# Designing a minibinder against a Planctomycetota ACT domain-containing protein

Target sequence: MNQIQLTEFSIYLQQRPGELAGLLDAAYAAGVEIISISTTEHLDRGCVRLLGYPEEALRHVCESMVDAGVGPVVESPVVAVSVEDRPGIVRDLAVLMADNRVNVRYCYFVPASRVSEKTLCVFRFDEFERAIEIIEQTDWPTDTIDSISESDASPDAGESAA

Starting binder, 88 residues: EIIFRIKSKNSSLTLSELERIADKIFEILIDAFISDGFNAKKVEKIIEELLSKYNAEFEVEFDDDGSIYLYVYINGKRYHSGRLRFPQ

The two are predicted to dock like this:
């Protein structure tokens, strides 16, 4: 299972028309390809979480925005895991972390693109360094149903997970 | 850069608990900035109050670029890092 460590940038924007567009315009002008974007609300701000390539170009965009009075900006380590398009892979990842008593703070999917040829599952972990070691040292479950025939499938099997 | 080094005074605190304290520090700092803007004295005060609640120590280093780095140490080993930047 291929995994990479990435920096996730969380930018806190004013809740005003055009703030998100301005951020994305700046990233685009700097040659950043946005790999992932999600937004949430936090108090009276919009929190935008970005993954981008090249990562250093995105960091420079964020630094310039902070210098211009935009932010705060938080950099957080995340792990992007290449996932096979099979039922139950996300459940298997969640079970692996639970069995090792590692909390998943959040996760999300990033569809395959020109930057990433495979779908990624991005995780923010408690105990980030230990989580990485567990992922690297563990044979990832390929399928929990390889002993099951079509007539023997359990209703609680996680084959429907993305 | 501002560097917070959180050190446990109480050996019963786990790495996970210290990391959650670190994340709580960032959350409190962000909320304070959103409410009142950046103020270095307020930042130190908020962190001192939080850390005294958990019986933990911290060190702070300031940097020209307004970055805050937070590191968690147990027995001299670093286990966590994150970066927070405030607009000036």
């Amino acid at each position: 299972m291929n995994q990479i460590q990435l920096t996730e940038f969380s930018i806190y924007l004013q809740q005003r028309p055009g703030e998100l567009a301005g951020l994305l315009d700046a990233a685009y002008a700097a040659g950043v390809e946005i790999i992932s974007i999600s937004t949430t609300e936090h108090l009276d701000r919009g929190c935008v979480r970005l993954l981008g390539y090249p990562e250093e170009a995105l960091r420079h965009v964020c630094e310039s925005m902070v210098d211009a009075g935009v932010g705060p900006v938080v950099e957080s380590p995340v792990v992007a895991v290449s996932v096979e398009d099979r039922p139950g892979i996300v459940r298997d990842l969640a079970v692996l972390m639970a069995d090792n008593r590692v909390n998943v703070r959040y996760c999300y999917f990033v569809p395959a693109s020109r930057v990433s040829e495979k779908t990624l599952c991005v995780f923010r972990f408690d105990e980030f360094e230990r989580a990485i070691e567990i992922i690297e040292q563990t044979d990832w479950p390929t399928d929990t149903i390889d002993s099951i025939s079509e007539s023997d499938a359990s209703p609680d099997a996680g084959e429907s997970a993305a | 850069e501002i560097i917070f080094r959180i050190k446990s005074k109480n050996s019963s605190l786990t790495l996970s608990e210290l990391e959650r304290i670190a994340d709580k520090i960032f959350e409190i700092l962000i909320d304070a900035f959103i409410s009142d803007g950046f103020n270095a004295k307020k930042v130190e005060k908020i962190i001192e109050e939080l850390l005294s609640k958990y019986n933990a120590e911290f060190e702070v280093e300031f940097d020209d670029d307004g970055s805050i780095y937070l590191y968690v140490y147990i027995n001299g080993k670093r286990y966590h890092s994150g970066r927070l930047r405030f607009p000036q």

The binder meets this ACT domain-containing protein with helix 1 and strand 4. Helix 1 runs from a charged patch on the target (R105, R124, D126, E127) across V74 and P72 to Y12, H42, L43 and R45. Strand 4 pairs with the target backbone at V73 and E75, beside the target helix bearing E63, V66 and D67.

All structures and effects here come from computational prediction, not measurement. Each variant is compared with the parent sequence, the best design up to that point. Mutations always refer to the binder.

## Strand 1 and the edges of the site

R5->K changes a strand 1 residue with no steady target contact. Predicted affinity increases, and the mutation enters the parent sequence. K5 keeps the positive charge and also stays clear of the target, so the contacts do not explain the gain.

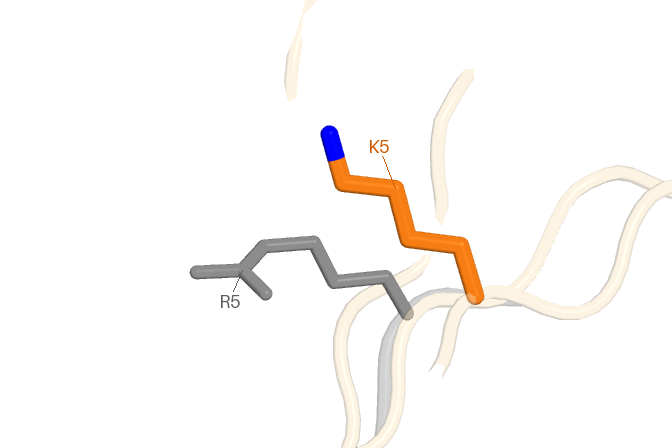
R5->K, with the old side chain in gray and the new in orange; target residues, blue in the close-ups, are too distant to appear here. The close-ups each come from a single predicted structure, whose polar contacts are dashed; the description keeps to bonds found in a majority of the models.

R20->H + P87->H alters both ends of the interface. In helix 1, R20 forms a salt bridge with target D126, while P87, just past strand 4, rests on the target loop from G69 to P72. This variant is predicted to bind far worse. H20 has no steady partner, and H87 leaves the loop for target V66. Histidine is shorter than arginine, mostly uncharged, and less rigid than proline, so either mutation could be responsible.

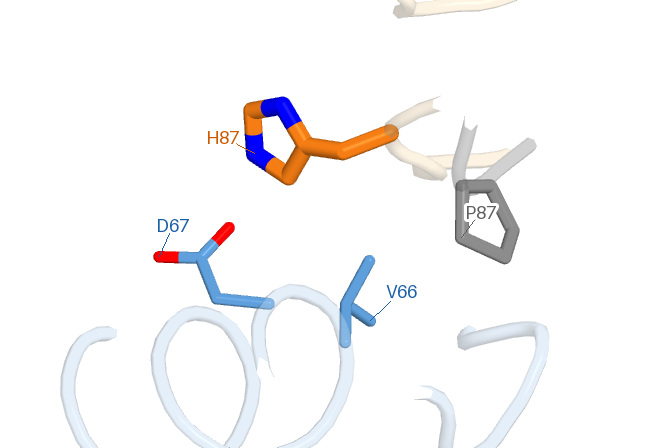
P87->H with target V66 and D67.

Y79->F removes the hydroxyl from a strand 4 residue that only grazes target E129. The change is computed to be unfavorable. F79 makes the same marginal contact. A polar ring tip may suit the nearby carboxylate better, although no hydrogen bond appears to confirm this.

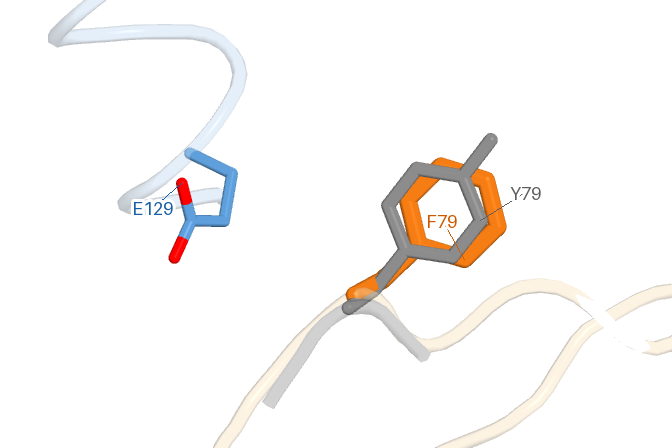
Y79->F beside target E129.

## The nonpolar middle and its polar neighbors

I34->Q puts an amide into helix 1 where isoleucine packs against target L43 and R45. Predicted affinity decreases sharply. The variant has no reliable modelled pose, so its contacts cannot be read. Isoleucine probably covers the leucine and the aliphatic stem of the arginine in a way that polar glutamine cannot.

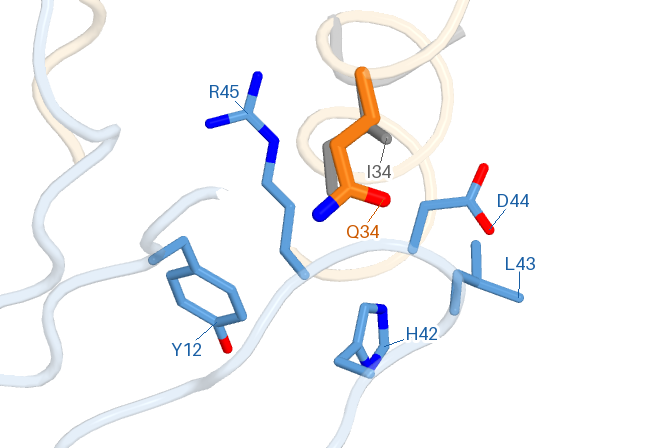
I34->Q with target Y12, H42, L43, D44 and R45.

I74->Y + F86->L pairs a strand 3 position that lacks steady target contact with a strand 4 ring that lies on target P72. The variant is predicted to bind better and becomes the parent sequence. L86 still covers P72, Y74 stays off the target, and binder E27 now packs against target H42. An aromatic ring is evidently dispensable at 86, but neither mutation can be credited alone.

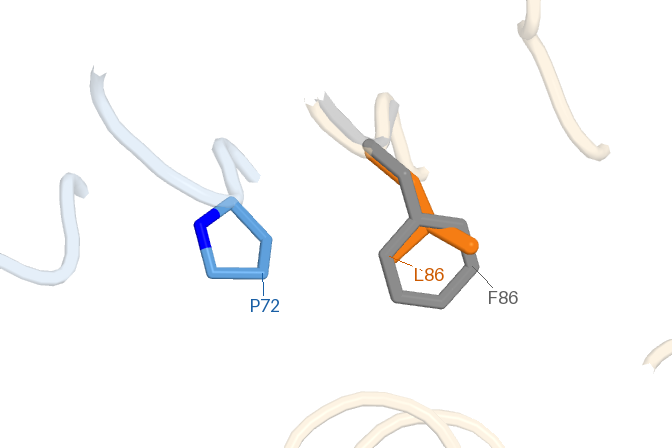
F86->L against target P72.

D31->Q + R83->Q replaces two charges with amides. D31, in helix 1, hydrogen-bonds to target H42 and touches L43. R83, in strand 4, forms salt bridges with target E63 and E75, though it also lies near the positive R59. Predicted affinity decreases. Q31 keeps only the L43 contact, and Q83 retains its packing and backbone pairing with E75 but loses the salt bridges. Either polar loss is a plausible cause.

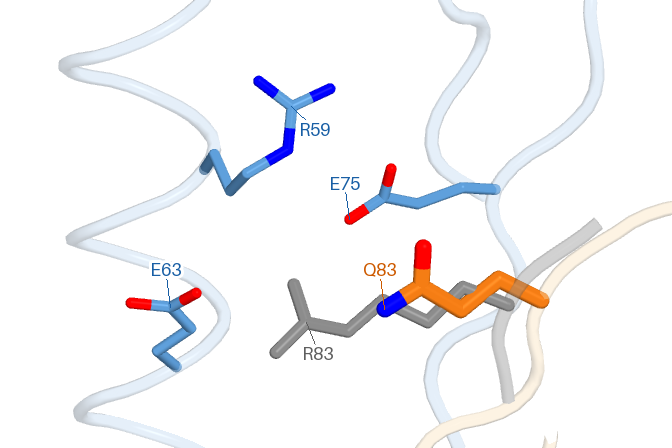
R83->Q among target R59, E63 and E75.

E27->D + Y79->F + P87->V changes residues that, in this parent sequence, pack against target H42, E129 and the G69, G71 and P72 loop, respectively. The combination is computed to be strongly unfavorable. The shorter D27 no longer reaches H42, V87 keeps the glycines but loses P72, and F79 stays on E129. Binder S16 also lets go of target D126. Y79->F is already unfavorable alone, and the lost packing may add to its cost.

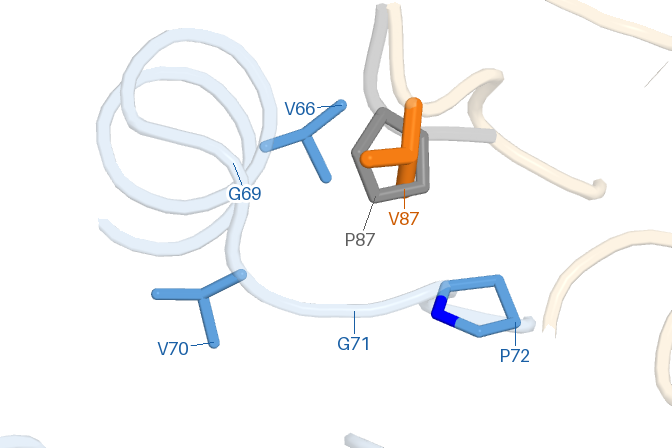
P87->V with target V66, G69, V70, G71 and P72.

F33->Y + E61->D + H80->F adds a hydroxyl to a helix 1 ring that sits on target P72, and changes residues in strands 2 and 4 that have no steady target contact. Predicted affinity increases, and all three mutations are carried forward. Y33 remains on P72, while D61 and F80 make no steady contact. Binder S16 shifts its hydrogen bond from target D126 to E127, and binder R85 gains one to the target E63 backbone. These changes lie away from the mutations and do not single out a cause.

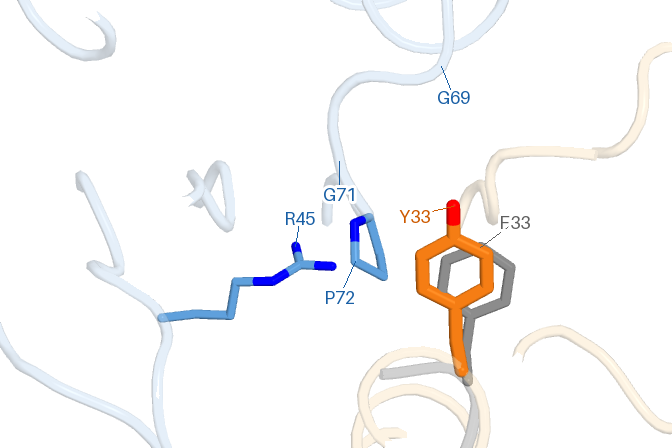
F33->Y with target R45, G69, G71 and P72.

## The acidic loop and the strand pairing

E19->N neutralizes a helix 1 residue that hydrogen-bonds to the backbone of target E127 while sitting near the like charge of D126. Predicted affinity is essentially unchanged, and the parent sequence stays. N19 bonds to the D126 backbone instead. Relief of repulsion may offset the loss of the original bond, or the charge may simply matter little.

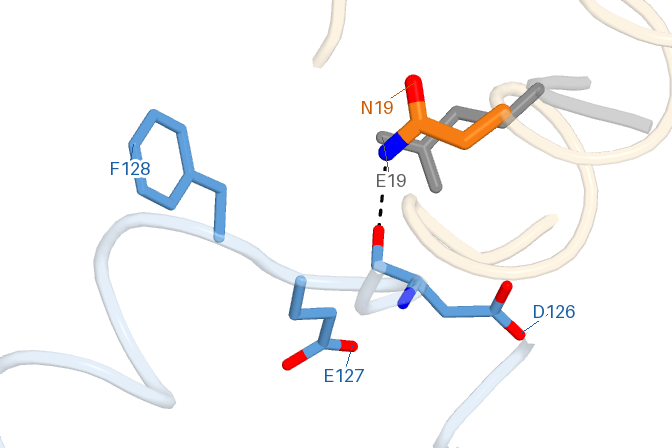
E19->N beside target D126, E127 and F128.

R85->I replaces a well-connected strand 4 residue. The arginine forms a salt bridge with target D67, hydrogen-bonds to the E63 backbone, packs on E63 and V66, and pairs with V73 through its main chain. The variant is predicted to bind about as well and is not adopted. I85 keeps only the V66 packing and the V73 pairing. The polar contacts may be worth little in water, or isoleucine's preference for strands may compensate for their loss.

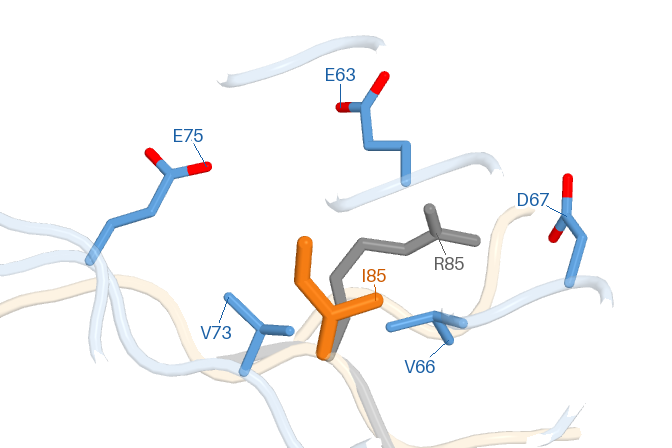
R85->I with target E63, V66, D67, V73 and E75.

## Along the binder's helices

I21->V + F26->L + A32->S makes three changes in helix 1, where only F26 has a steady target partner, V74. The combination is computed to be roughly neutral, so the parent sequence is retained. L26 barely reaches V74, and V21 and S32 make no steady contact. Binder I30 moves from target P72 to V74, and binder F80 settles on target P77, which may make up for the smaller side chain at 26.

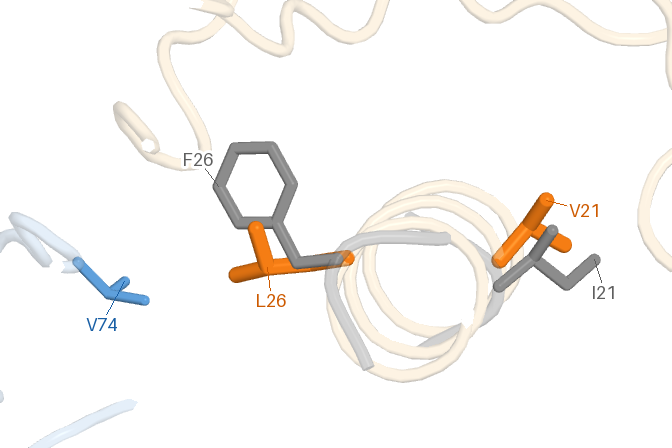
F26->L and I21->V, with target V74.

S35->K lengthens a helix 1 residue that has no steady contact with the target. The variant is predicted to bind better and becomes the parent sequence. K35 finds no steady partner either. Lysine favors helices more than serine does and might stabilize the segment carrying binder I34, but the contacts offer no direct explanation.

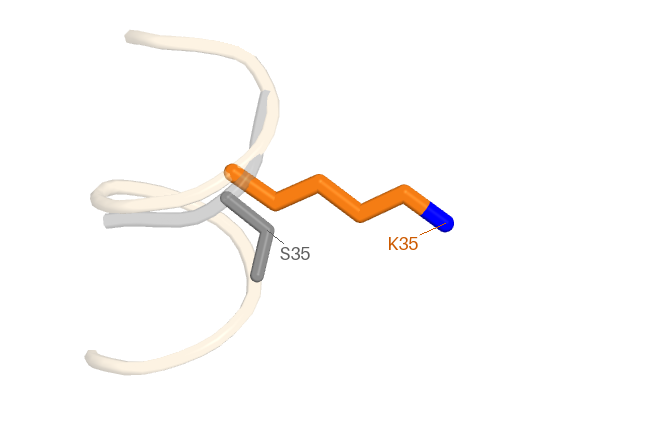
S35->K, with no target residue near enough to draw.

S52->G removes a side chain from helix 2 at a position with no steady target contact. Predicted affinity decreases. G52 is likewise off the interface, so the cost is probably indirect: glycine's flexibility tends to loosen a helix.

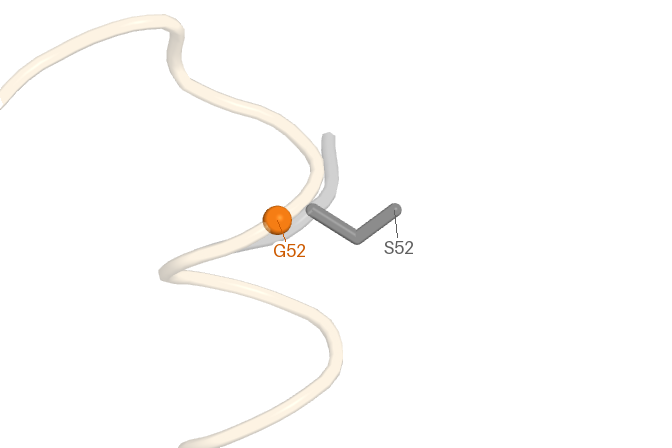
S52->G, with no target residue within drawing range.

## Strand 4 and its surroundings

F80->H restores the starting residue at a position where phenylalanine just brushes target P77. The reversal is computed to be strongly unfavorable. H80 has no steady target contact, binder R85 loses its bond to the target E63 backbone, and binder P87 loses target V66. So light a touch on P77 hardly explains the drop, and phenylalanine may instead help hold strand 4 in place. This suggests that F80 contributes to the earlier gain from the triple mutation.

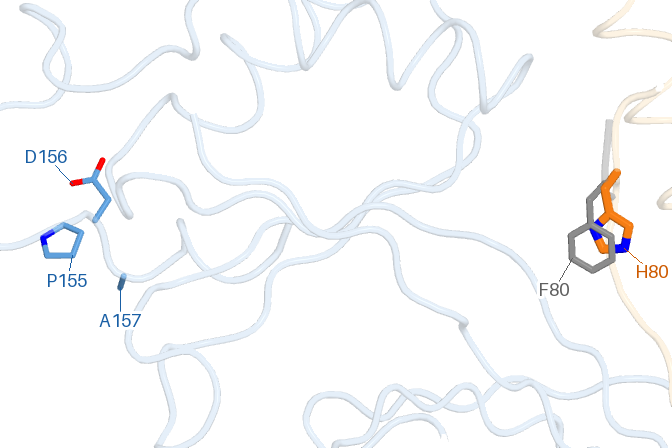
F80->H with target P155, D156 and A157.

E19->L + S81->K + L86->E changes the helix 1 residue bonded to the target E127 backbone, a strand 4 serine that grazes target P77 and R124, and the leucine on target P72. This variant is predicted to bind far worse. L19 trades its hydrogen bond for packing on target F128. K81 gains a backbone bond with target E75 but brings a positive charge near R124, and E86 leaves P72. Charge repulsion, lost nonpolar cover and the missing bond at 19 could each contribute.

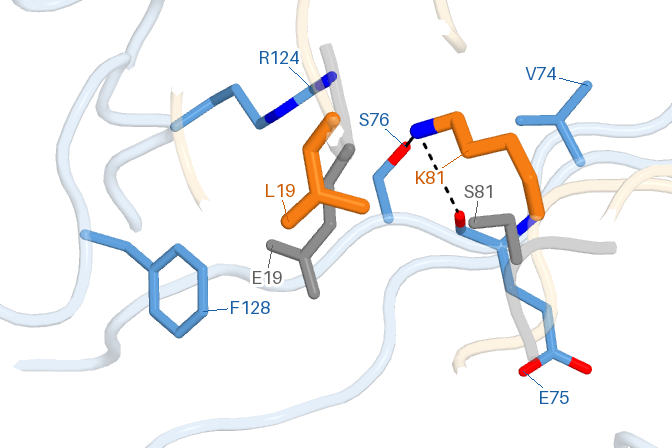
E19->L and S81->K with target V74, E75, S76, R124 and F128.

## What the target wants

The best design carries R5->K + F33->Y + S35->K + E61->D + I74->Y + H80->F + F86->L. It is predicted to bind far better than the starting binder, with a confidently modelled interface.

Final sequence: EIIFKIKSKNSSLTLSELERIADKIFEILIDAYIKDGFNAKKVEKIIEELLSKYNAEFEVDFDDDGSIYLYVYYNGKRYFSGRLRLPQ

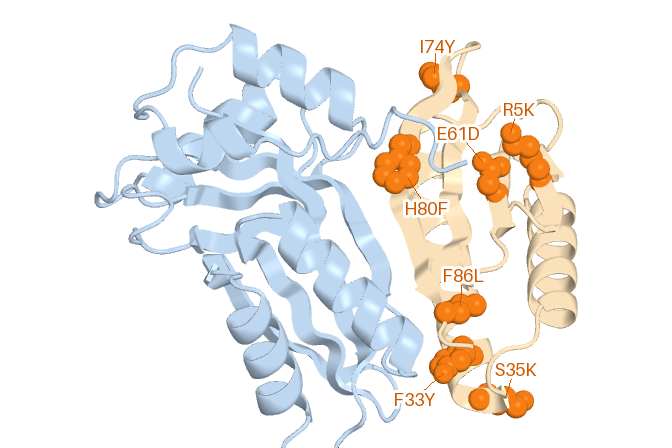
The final complex, with the target in pale blue, the binder in pale orange and side chains that differ from the start as orange spheres.

The predictions favor a nonpolar middle with polar edges. In the middle, binder I34 covers target L43 and R45, binder F26 lies on target V74, and binder I30, Y33, L86 and P87 gather around target P72. Single mutations support isoleucine at 34, tyrosine at 79 beside target E129, and phenylalanine at 80. Lysines at 5 and 35 also help despite having no steady target contact.

At the edges, the favored designs keep binder R20 against target D126, binder E27 and D31 against target H42, and binder R83 against target E63 and E75. The evidence for these, and for P87, comes only from combined mutations. Binder D23 bridges target R105 and R124 but is untested. Strand 4 should keep its backbone pairing with target V73 and E75, while position 85 accepts arginine or isoleucine and position 19 accepts glutamate or asparagine.

The predictions argue against glutamine at 34, phenylalanine at 79, histidine at 80 and glycine at 52 in helix 2. Less certainly, they discourage replacing P87, placing an acid at 86, or adding a positive charge at 81 near target R124.